The starting design was an antibody Fv modelled against a YCII-related domain-containing protein from Fundidesulfovibrio.

Target sequence: MQADQTYLMLFEPNRPDFLQTMTDEERSVMTAHGAHCRELAAQGRVVLLGVCTDGAYGVLVFRAQSPEESRAFFEADPAVRAGIVTPRLHPFQVAMP

Starting design: VH: EVQLLESGGGLVQPGGSLRLSCAASGFTYSLYDAMWVRQAPGKGLEWVSGINGIWRFTVYADSVKGRFTISRDNSKNTLYLQMNSLRAEDTAVYYCAYQGFSLELNKLIIIWGQGTMVTVSS VL: DIQMTQSPSTLSASVGDRVTITCRASQSVGSHLAWYQQKPGKAPKLLIYKASTLDSGVPSRFSGSGSGTEFTLTISSLQPDDFATYYCQQLYTPYTFGQGTKVEIK

Co-folded model of the target and the binder:
């Protein structure tokens, strides 16, 4: 049996006014970030995807088979690779939907 | 059933304004990327503007920056395009479109409206 | 911005022919590519998304392949209903289209 675990990924923008001050280049990278997240959803791995409306975090709750796989998912994210968000990864348990 | 319906097109003089609407039914589209795409008579498809569904920022093609404003009213499930300072080259059929992954349907959704004609002519 | 280049611009073929249309991106878009069919006076119709996934209700004679920068749409046996203009669109960054390929039936 596959022992999938749930993880919380936080994507913290590199500055506090990011949502209001994105450059065209950053908007393009964040569009690619959205495509990356939707690919995980297409694999059936996404529990929740959202964004704090005050710009504090993008939030992804997802399933992976190991901590190593969970880390590989965010390391491939275009926004992480471009350095415009800082990822933080935690094991997570959903208490209520 | 999921449907998109554009409205608000018509004949307008250069320098004028129009507001296009795109009413969505069937799903709540607040997390989907929303966009306007136009097609001048006899020409290809040209992306005009969009709203990113996840981070909610707006993007514009260079040809319309400063003149067009995209917006969305989630309470009405309606996408808008405010077009100001219209020019003859803005003459086109304008389509709205959405794309995103539906967790409810477990599939990628890409949906187009039927289009609304905008004619900018003296 | 990612530019999309289609070839050929126009293609003449007979019913039953295998038709191939190519689309090239100026930068990698992964698998984030859609193909559309458009007939005169109508909205574009989605054929293929994620480069190779056939949309529901699209005939199996349509197929897509490719990833990164090179993509193809293939019609294995052209039918009279397939004369139309075909567009690719990248869905990785803000969304650009190819110029279109008009398929004419001889």
């Amino acid at each position: 049996m596959q022992a999938d675990q749930t993880y919380l990924m936080l994507f913290e923008p590199n500055r506090p006014d990011f949502l209001q001050t994105m450059t065209d280049e950053e908007r393009s990278v964040m569009t690619a970030h959205g495509a990356h997240c939707r690919e995980l959803a297409a694999q059936g791995r996404v529990v929740l995807l959202g964004v704090c409306t005050d710009g504090a975090y993008g939030v992804l709750v997802f399933r992976a088979q190991s901590p190593e796989e969970s880390r590989a998912f965010f390391e491939a994210d275009p926004a992480v690779r471009a350095g415009i968000v800082t990822p933080r990864l935690h094991p997570f348990q959903v208490a209520m939907p | 059933e999921v449907q998109l319906l554009e409205s608000g097109g018509g004949l307008v003089q250069p320098g004028g304004s129009l507001r296009l609407s795109c009413a969505a039914s069937g799903f709540t589209y607040s997390l989907y990327d929303a966009m306007w795409v136009r097609q001048a008579p006899g020409k290809g498809l040209e992306w005009v503007s969009g709203i990113n569904g996840i981070w909610r920022f707006t993007v514009y093609a260079d040809s319309v920056k400063g003149r067009f404003t995209i917006s969305r009213d989630n309470s009405k499930n309606t996408l808008y395009l405010q077009m100001n300072s219209l020019r003859a080259e803005d003459t086109a059929v304008y389509y709205c479109a959405y794309q995103g992954f539906s967790l409810e349907l477990n599939k990628l959704i890409i949906i187009w409206g039927q289009g609304t004609m905008v004619t900018v002519s003296s | 911005d990612i530019q999309m280049t289609q070839s050929p611009s126009t293609l003449s073929a007979s019913v039953g022919d295998r038709v191939t249309i190519t689309c090239r991106a100026s930068q990698s878009v992964g698998s984030h590519l859609a193909w559309y069919q458009q007939k005169p006076g109508k909205a574009p119709k989605l054929l293929i998304y994620k480069a190779s996934t056939l949309d529901s209700g699209v005939p199996s004679r349509f197929s897509g392949s490719g990833s990164g920068t090179e993509f193809t749409l293939t019609i294995s046996s052209l039918q009279p209903d397939d004369f139309a203009t075909y567009y690719c669109q990248q869905l990785y960054t803000p969304y650009t289209f190819g110029q279109g390929t008009k398929v004419e039936i001889k």

No binder described here was made or assayed, and every structure and binding outcome is a computed prediction. Residues are numbered sequentially along each chain; binder residues carry the label VH or VL, and unlabelled ones belong to the target.

The Fv lay along the target helix running from about Asp24 to Ala42. At one end, CDR-H2 placed VH Trp55 in a largely hydrophobic pocket formed by Pro13, Leu19, Met30, His33, Val51 and Gly58, with a hydrogen bond to His33. VH Phe57 sat beside it, and framework residue VH Lys65 paired with Asp24. CDR-L3 covered the middle of the helix, where VL Tyr92 made a backbone-to-backbone hydrogen bond with Ala32. At the far end, CDR-H1 engaged Arg38 and CDR-H3 rested on Ala41 and Ala42. Each step mutated the incumbent, the best design so far, and was compared with it.

## Step 1: VH D33W and VL P94G

VH Asp33, in CDR-H1, formed a salt bridge with Arg38, while VL Pro94, in CDR-L3, lay against Ser28 and Thr31.

The variant ranked far lower, and the starting design stayed. No reliable pose emerged. Tryptophan put bulk where a small charged group had been, and glycine removed both the proline's contact surface and its rigidity; either could have been responsible.

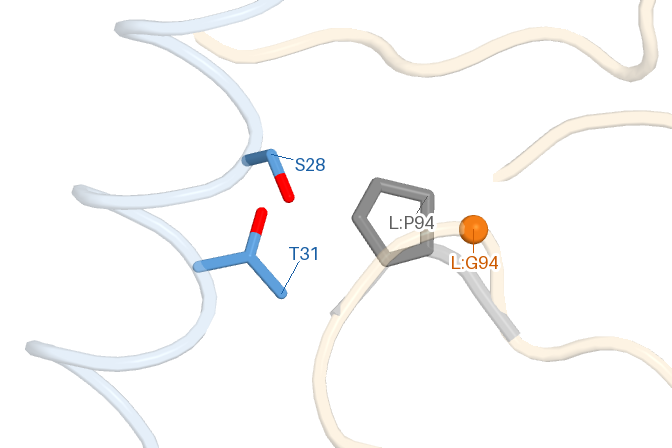
VL P94G near Ser28 and Thr31, with the variant laid onto the earlier design's pose; in the close-ups the old side chain is gray, the new one orange and target residues blue. In every panel, a dashed line is a polar contact in that particular model; the discussion ignores those that don't recur across predictions.

## Step 2: VL P94F

Here VL Pro94, the neighbour of Ser28 and Thr31, was mutated alone.

Predicted binding was essentially unchanged, and the mutation was not kept. VL Phe94 leaned on Arg27 and Ser28. VL Thr93 gained hydrogen bonds to the side chain and backbone of Ser28, and the VL Leu91 backbone gained one to Arg38. The site evidently had room for an aromatic ring, though the added contacts brought no net advantage in this design.

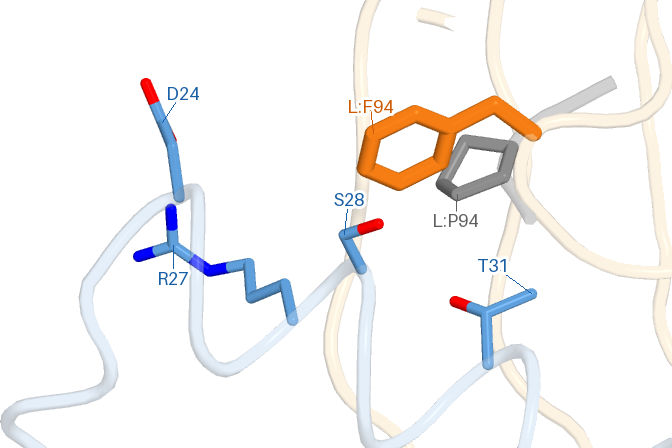
VL P94F with Asp24, Arg27, Ser28 and Thr31.

## Step 3: VH D33T and VH F101Y

Arg38's salt-bridge partner, VH Asp33, was replaced along with VH Phe101, the CDR-H3 residue covering Ala41 and Ala42.

The modelled interaction got much weaker, so both mutations were dropped. The complex could not be placed with confidence. Both variants lacking VH Asp33 fared badly, hinting that the aspartate mattered, but each also carried a second mutation.

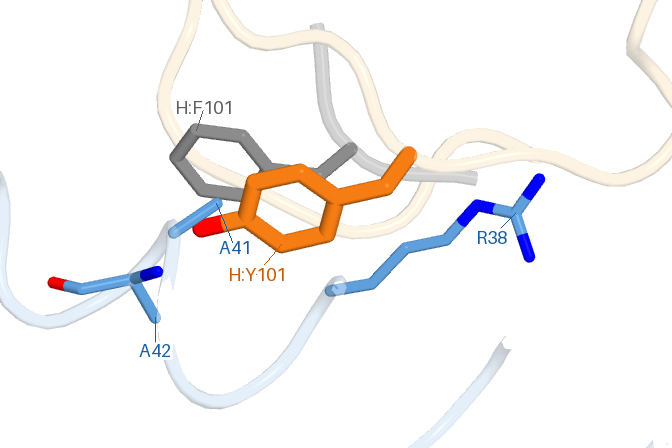
VH F101Y with Arg38, Ala41 and Ala42.

## Step 4: VH N52S and VH F57D

Both positions lay in CDR-H2. VH Asn52 only grazed Met30 and Thr31, whereas VH Phe57 nestled against Met22, Arg27 and Met30.

This pair came out far behind in the prediction and was discarded. It gave no trustworthy pose. Aspartate might seem a natural partner for Arg27, but it offers the methionines little nonpolar surface and is costly to bury. That was a plausible cause, although the serine's share could not be separated.

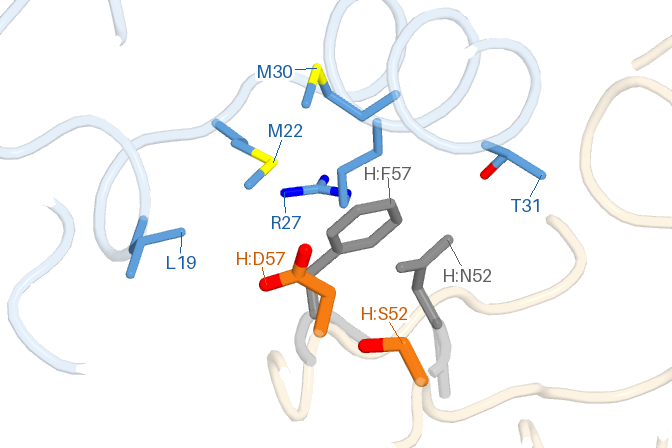
VH F57D and VH N52S, laid onto the earlier design's pose, with Leu19, Met22, Arg27, Met30 and Thr31.

## Step 5: VH F57I and VL L91F

VH Phe57, on its patch of Met22, Arg27 and Met30, became another hydrophobic residue. VL Leu91 in CDR-L3, which just brushed Ala35, grew larger.

The variant was predicted to bind far worse, leaving the incumbent in place. Its position on the target was uncertain. A branched isoleucine may have been unable to replace a flat ring, or the new phenylalanine may have crowded CDR-L3.

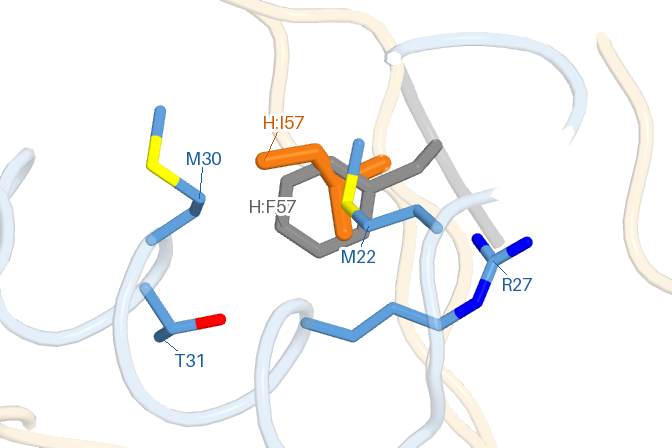
VH F57I with Met22, Arg27, Met30 and Thr31.

## Step 6: VL T93F and VL Y95I

Within CDR-L3, VL Thr93 made light contact with Ser28 and Thr31, and VL Tyr95 rested against Thr31.

Predicted binding was weaker, and neither mutation was retained. With no dependable pose, the cause remained open. Both mutations removed a hydroxyl group beside a polar stretch of the helix, which may have suited it poorly.

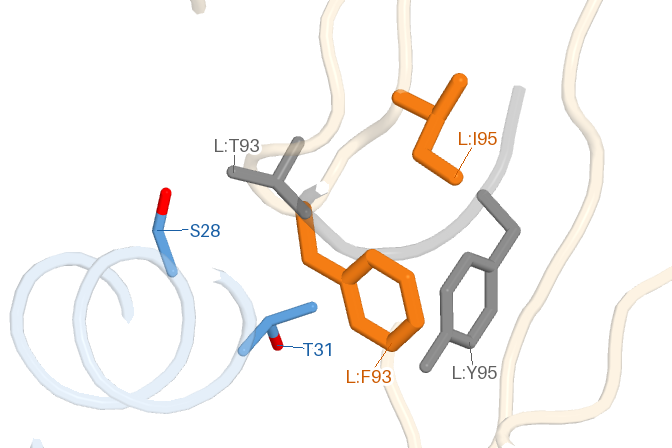
VL T93F and VL Y95I with Ser28 and Thr31.

## Step 7: VH L31F and VH F101Y

VH Leu31, in CDR-H1, hydrogen-bonded to Arg38 through its backbone. VH Phe101 lay over Ala41 and Ala42.

The design ranked higher and became the incumbent, carrying both mutations forward. VH Phe31 had no persistent target contact, while VH Tyr101 kept the alanines and also lay against Arg38. Tyrosine plausibly suited this boundary between nonpolar and charged surface, but the gain belonged to the pair. Its presence here also suggested that VH D33T had been the larger problem in step 3.

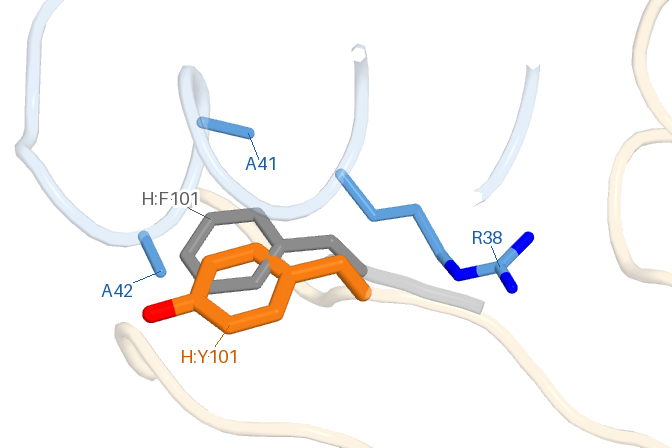
VH F101Y with Arg38, Ala41 and Ala42.

## Step 8: VL G30S

VL Gly30, in CDR-L1, had no lasting contact with the target.

With serine there, the modelled interaction got weaker, and the glycine was kept. VL Ser30 did not engage the target either, yet the distant hydrogen bond between VH Trp55 and His33 disappeared. Local contacts did not explain this; glycine may have allowed a loop shape that serine disfavored.

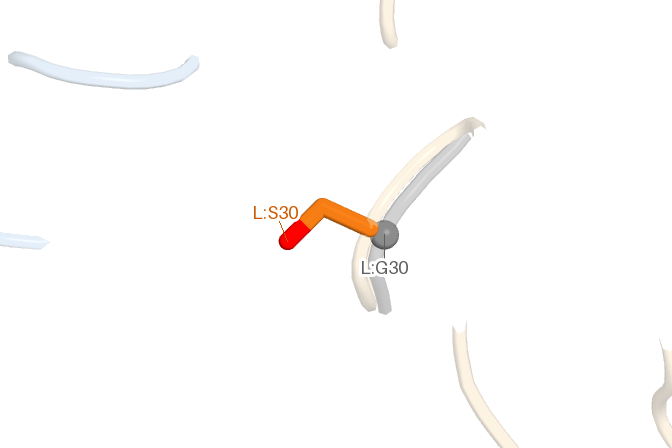
VL G30S, with no target residue close enough to be drawn.

## Step 9: VL T93H

In the incumbent, VL Thr93 skimmed Ser28, Thr31 and Ala32.

Histidine came out far behind in the prediction and was rejected. The variant had no well-defined pose. Since this mutation stood alone, it showed that a lightly touching residue could still matter. Together with step 6, it suggested that a ring was too bulky this close to the helix.

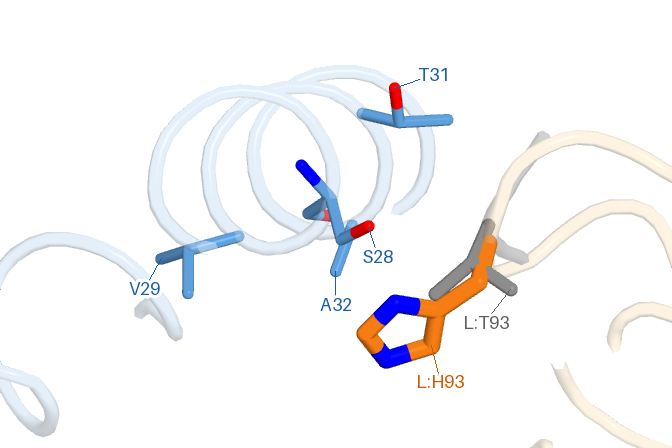
VL T93H with Ser28, Val29, Thr31 and Ala32.

## Step 10: VH L103Y

VH Leu103, in CDR-H3, sat against Ala41.

The variant ranked lower, so leucine stayed. VH Tyr103 made only glancing contact with Val46. VH Tyr101 lost its contact with Arg38, and VH Trp55 its hydrogen bond to His33. The longer, stiffer side chain probably fitted this edge less well and shifted the Fv.

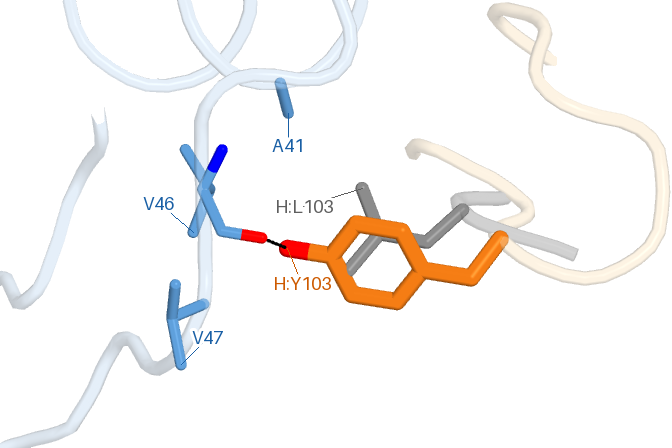
VH L103Y with Ala41, Val46 and Val47.

## Step 11: VL P94F

The mutation from step 2 returned, now alongside VH Phe31 and VH Tyr101. VL Pro94 still contacted Ser28 and Thr31.

Predicted binding was stronger, and this design became the incumbent. VL Phe94 again lay against Arg27 and Ser28. VL Thr93 hydrogen-bonded to the side chain and backbone of Ser28 and settled onto Thr31, while VH Tyr101 lost touch with Arg38. Replacing proline may have let CDR-L3 seat more closely. Similar contacts had appeared in step 2, however, so they did not fully explain why the outcome differed between the two backgrounds.

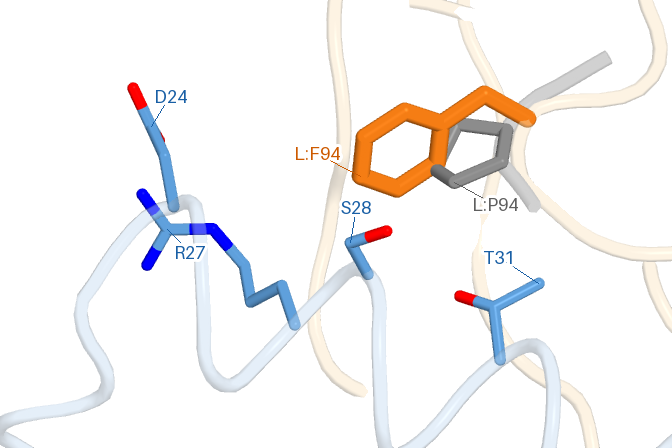
VL P94F with Asp24, Arg27, Ser28 and Thr31.

## Step 12: VH F57Y and VH N106L

VH Phe57 still covered Met22, Arg27 and Met30. VH Asn106, in CDR-H3, lay at the fringe of Ala41 and Ala42.

The pair was predicted to bind worse and was set aside. VH Tyr57 kept the ring's contacts and added hydrogen bonds to Thr31 and to the backbones of Arg27 and Thr31. VH Leu106 only brushed Ala41 and Gly44. VH Tyr101 regained Arg38, but the VH Asp33 salt bridge and the contact between VH Ile54 and Leu49 were lost. The new hydrogen bonds may not have repaid the burial of a hydroxyl, though neither mutation could be blamed alone.

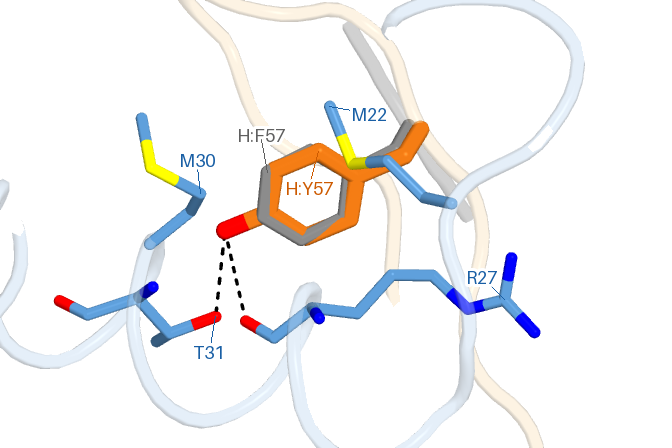
VH F57Y with Met22, Arg27, Met30 and Thr31.

## Step 13: VH W55Y

VH Trp55 occupied its pocket, touching Leu19, Met30, His33, Val51 and Gly58.

The variant ranked about level with the incumbent, which kept its tryptophan. VH Tyr55 retained Met30, His33 and Val51 and hydrogen-bonded to His33, but no longer reached Leu19 or Gly58. VH Tyr101 recovered its contact with Arg38. These gains may have offset the smaller ring's reduced coverage.

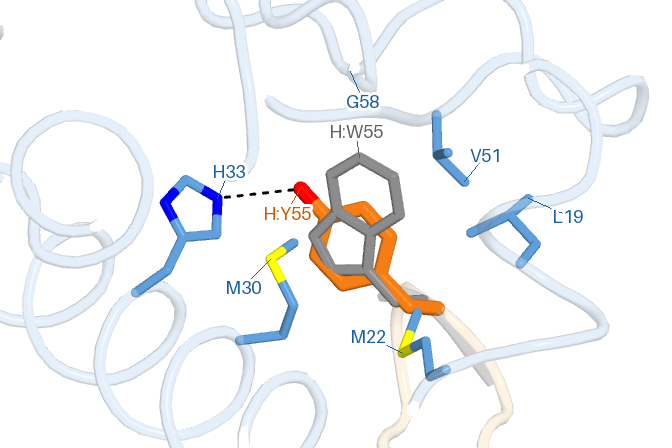
VH W55Y with Leu19, Met22, Met30, His33, Val51 and Gly58.

## Step 14: VH I54A

VH Ile54, next to the tryptophan in CDR-H2, pressed against Leu49 and Val51.

The modelled interaction got stronger, making this the new incumbent. VH Ala54 scarcely reached Val51, but VH Trp55 gained Phe18, VH Tyr101 lay against Arg38 again, and VL His32 formed a hydrogen bond to Glu39. Trimming the side chain probably let the Fv settle more favorably. The salt bridge between VH Asp33 and Arg38 was lost, so that pairing was dispensable here.

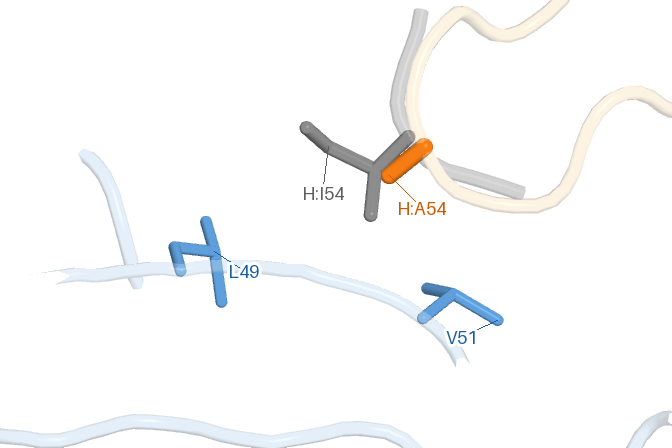
VH I54A with Leu49 and Val51.

## Step 15: VL Y92H and VL F94I

VL Tyr92 covered Ala32 and Ala35 and shared a backbone hydrogen bond with Ala32. VL Phe94 lay along Arg27 and Ser28.

Predicted binding was much weaker, and the incumbent stood. VL His92 preserved the backbone bond and the Ala32 contact but lost Ala35, while VL Ile94 merely grazed Thr31. The hydrogen bond from VL His32 to Glu39 also vanished. Shrinking both side chains likely left the helix less well covered, though their separate effects were unresolved.

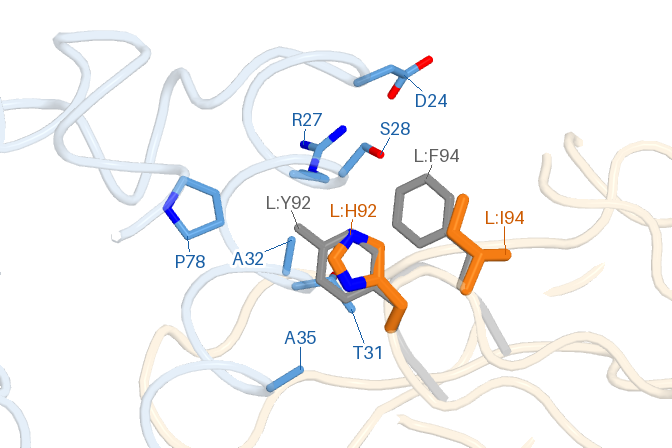
VL Y92H and VL F94I along the target, including Arg27, Ser28, Thr31, Ala32 and Ala35.

The best design overall came from step 14. It carried VH L31F, VH I54A, VH F101Y and VL P94F, had a confidently modelled interface, and ranked far higher than the start.

Final design: VH: EVQLLESGGGLVQPGGSLRLSCAASGFTYSFYDAMWVRQAPGKGLEWVSGINGAWRFTVYADSVKGRFTISRDNSKNTLYLQMNSLRAEDTAVYYCAYQGYSLELNKLIIIWGQGTMVTVSS VL: DIQMTQSPSTLSASVGDRVTITCRASQSVGSHLAWYQQKPGKAPKLLIYKASTLDSGVPSRFSGSGSGTEFTLTISSLQPDDFATYYCQQLYTFYTFGQGTKVEIK

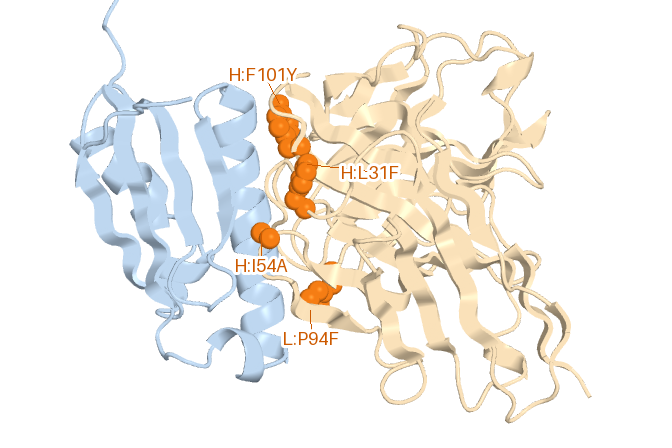
The whole final complex, with the target pale blue, the binder pale orange and side chains that differ from the start as orange spheres.

Against this target, the predictions favored aromatic side chains spread along the helix and its adjoining pocket. VH position 55 suited tryptophan or tyrosine near Met30 and Val51, helped by a small alanine at VH 54. VH Phe57 covered Met22, Arg27 and Met30, and VH Lys65 supplied a positive charge for Asp24. In the middle, the favored arrangement was VL Tyr92 over Ala32 and Ala35, a compact hydrogen-bonding VL Thr93 at Ser28, VL Phe94 against Arg27 and VL Tyr95 on Thr31. At the far end, it was VH Tyr101, introduced with VH Phe31, across Arg38, Ala41 and Ala42, with VH Leu103 on Val46 and VL His32 bonded to Glu39.

The predictions disfavored histidine at VL 93, tyrosine at VH 103 and serine at VL 30. Replacing VH Asp33 or VH Phe57, or shrinking VL Tyr92 and VL Phe94, also looked risky, although that evidence came only from paired mutations.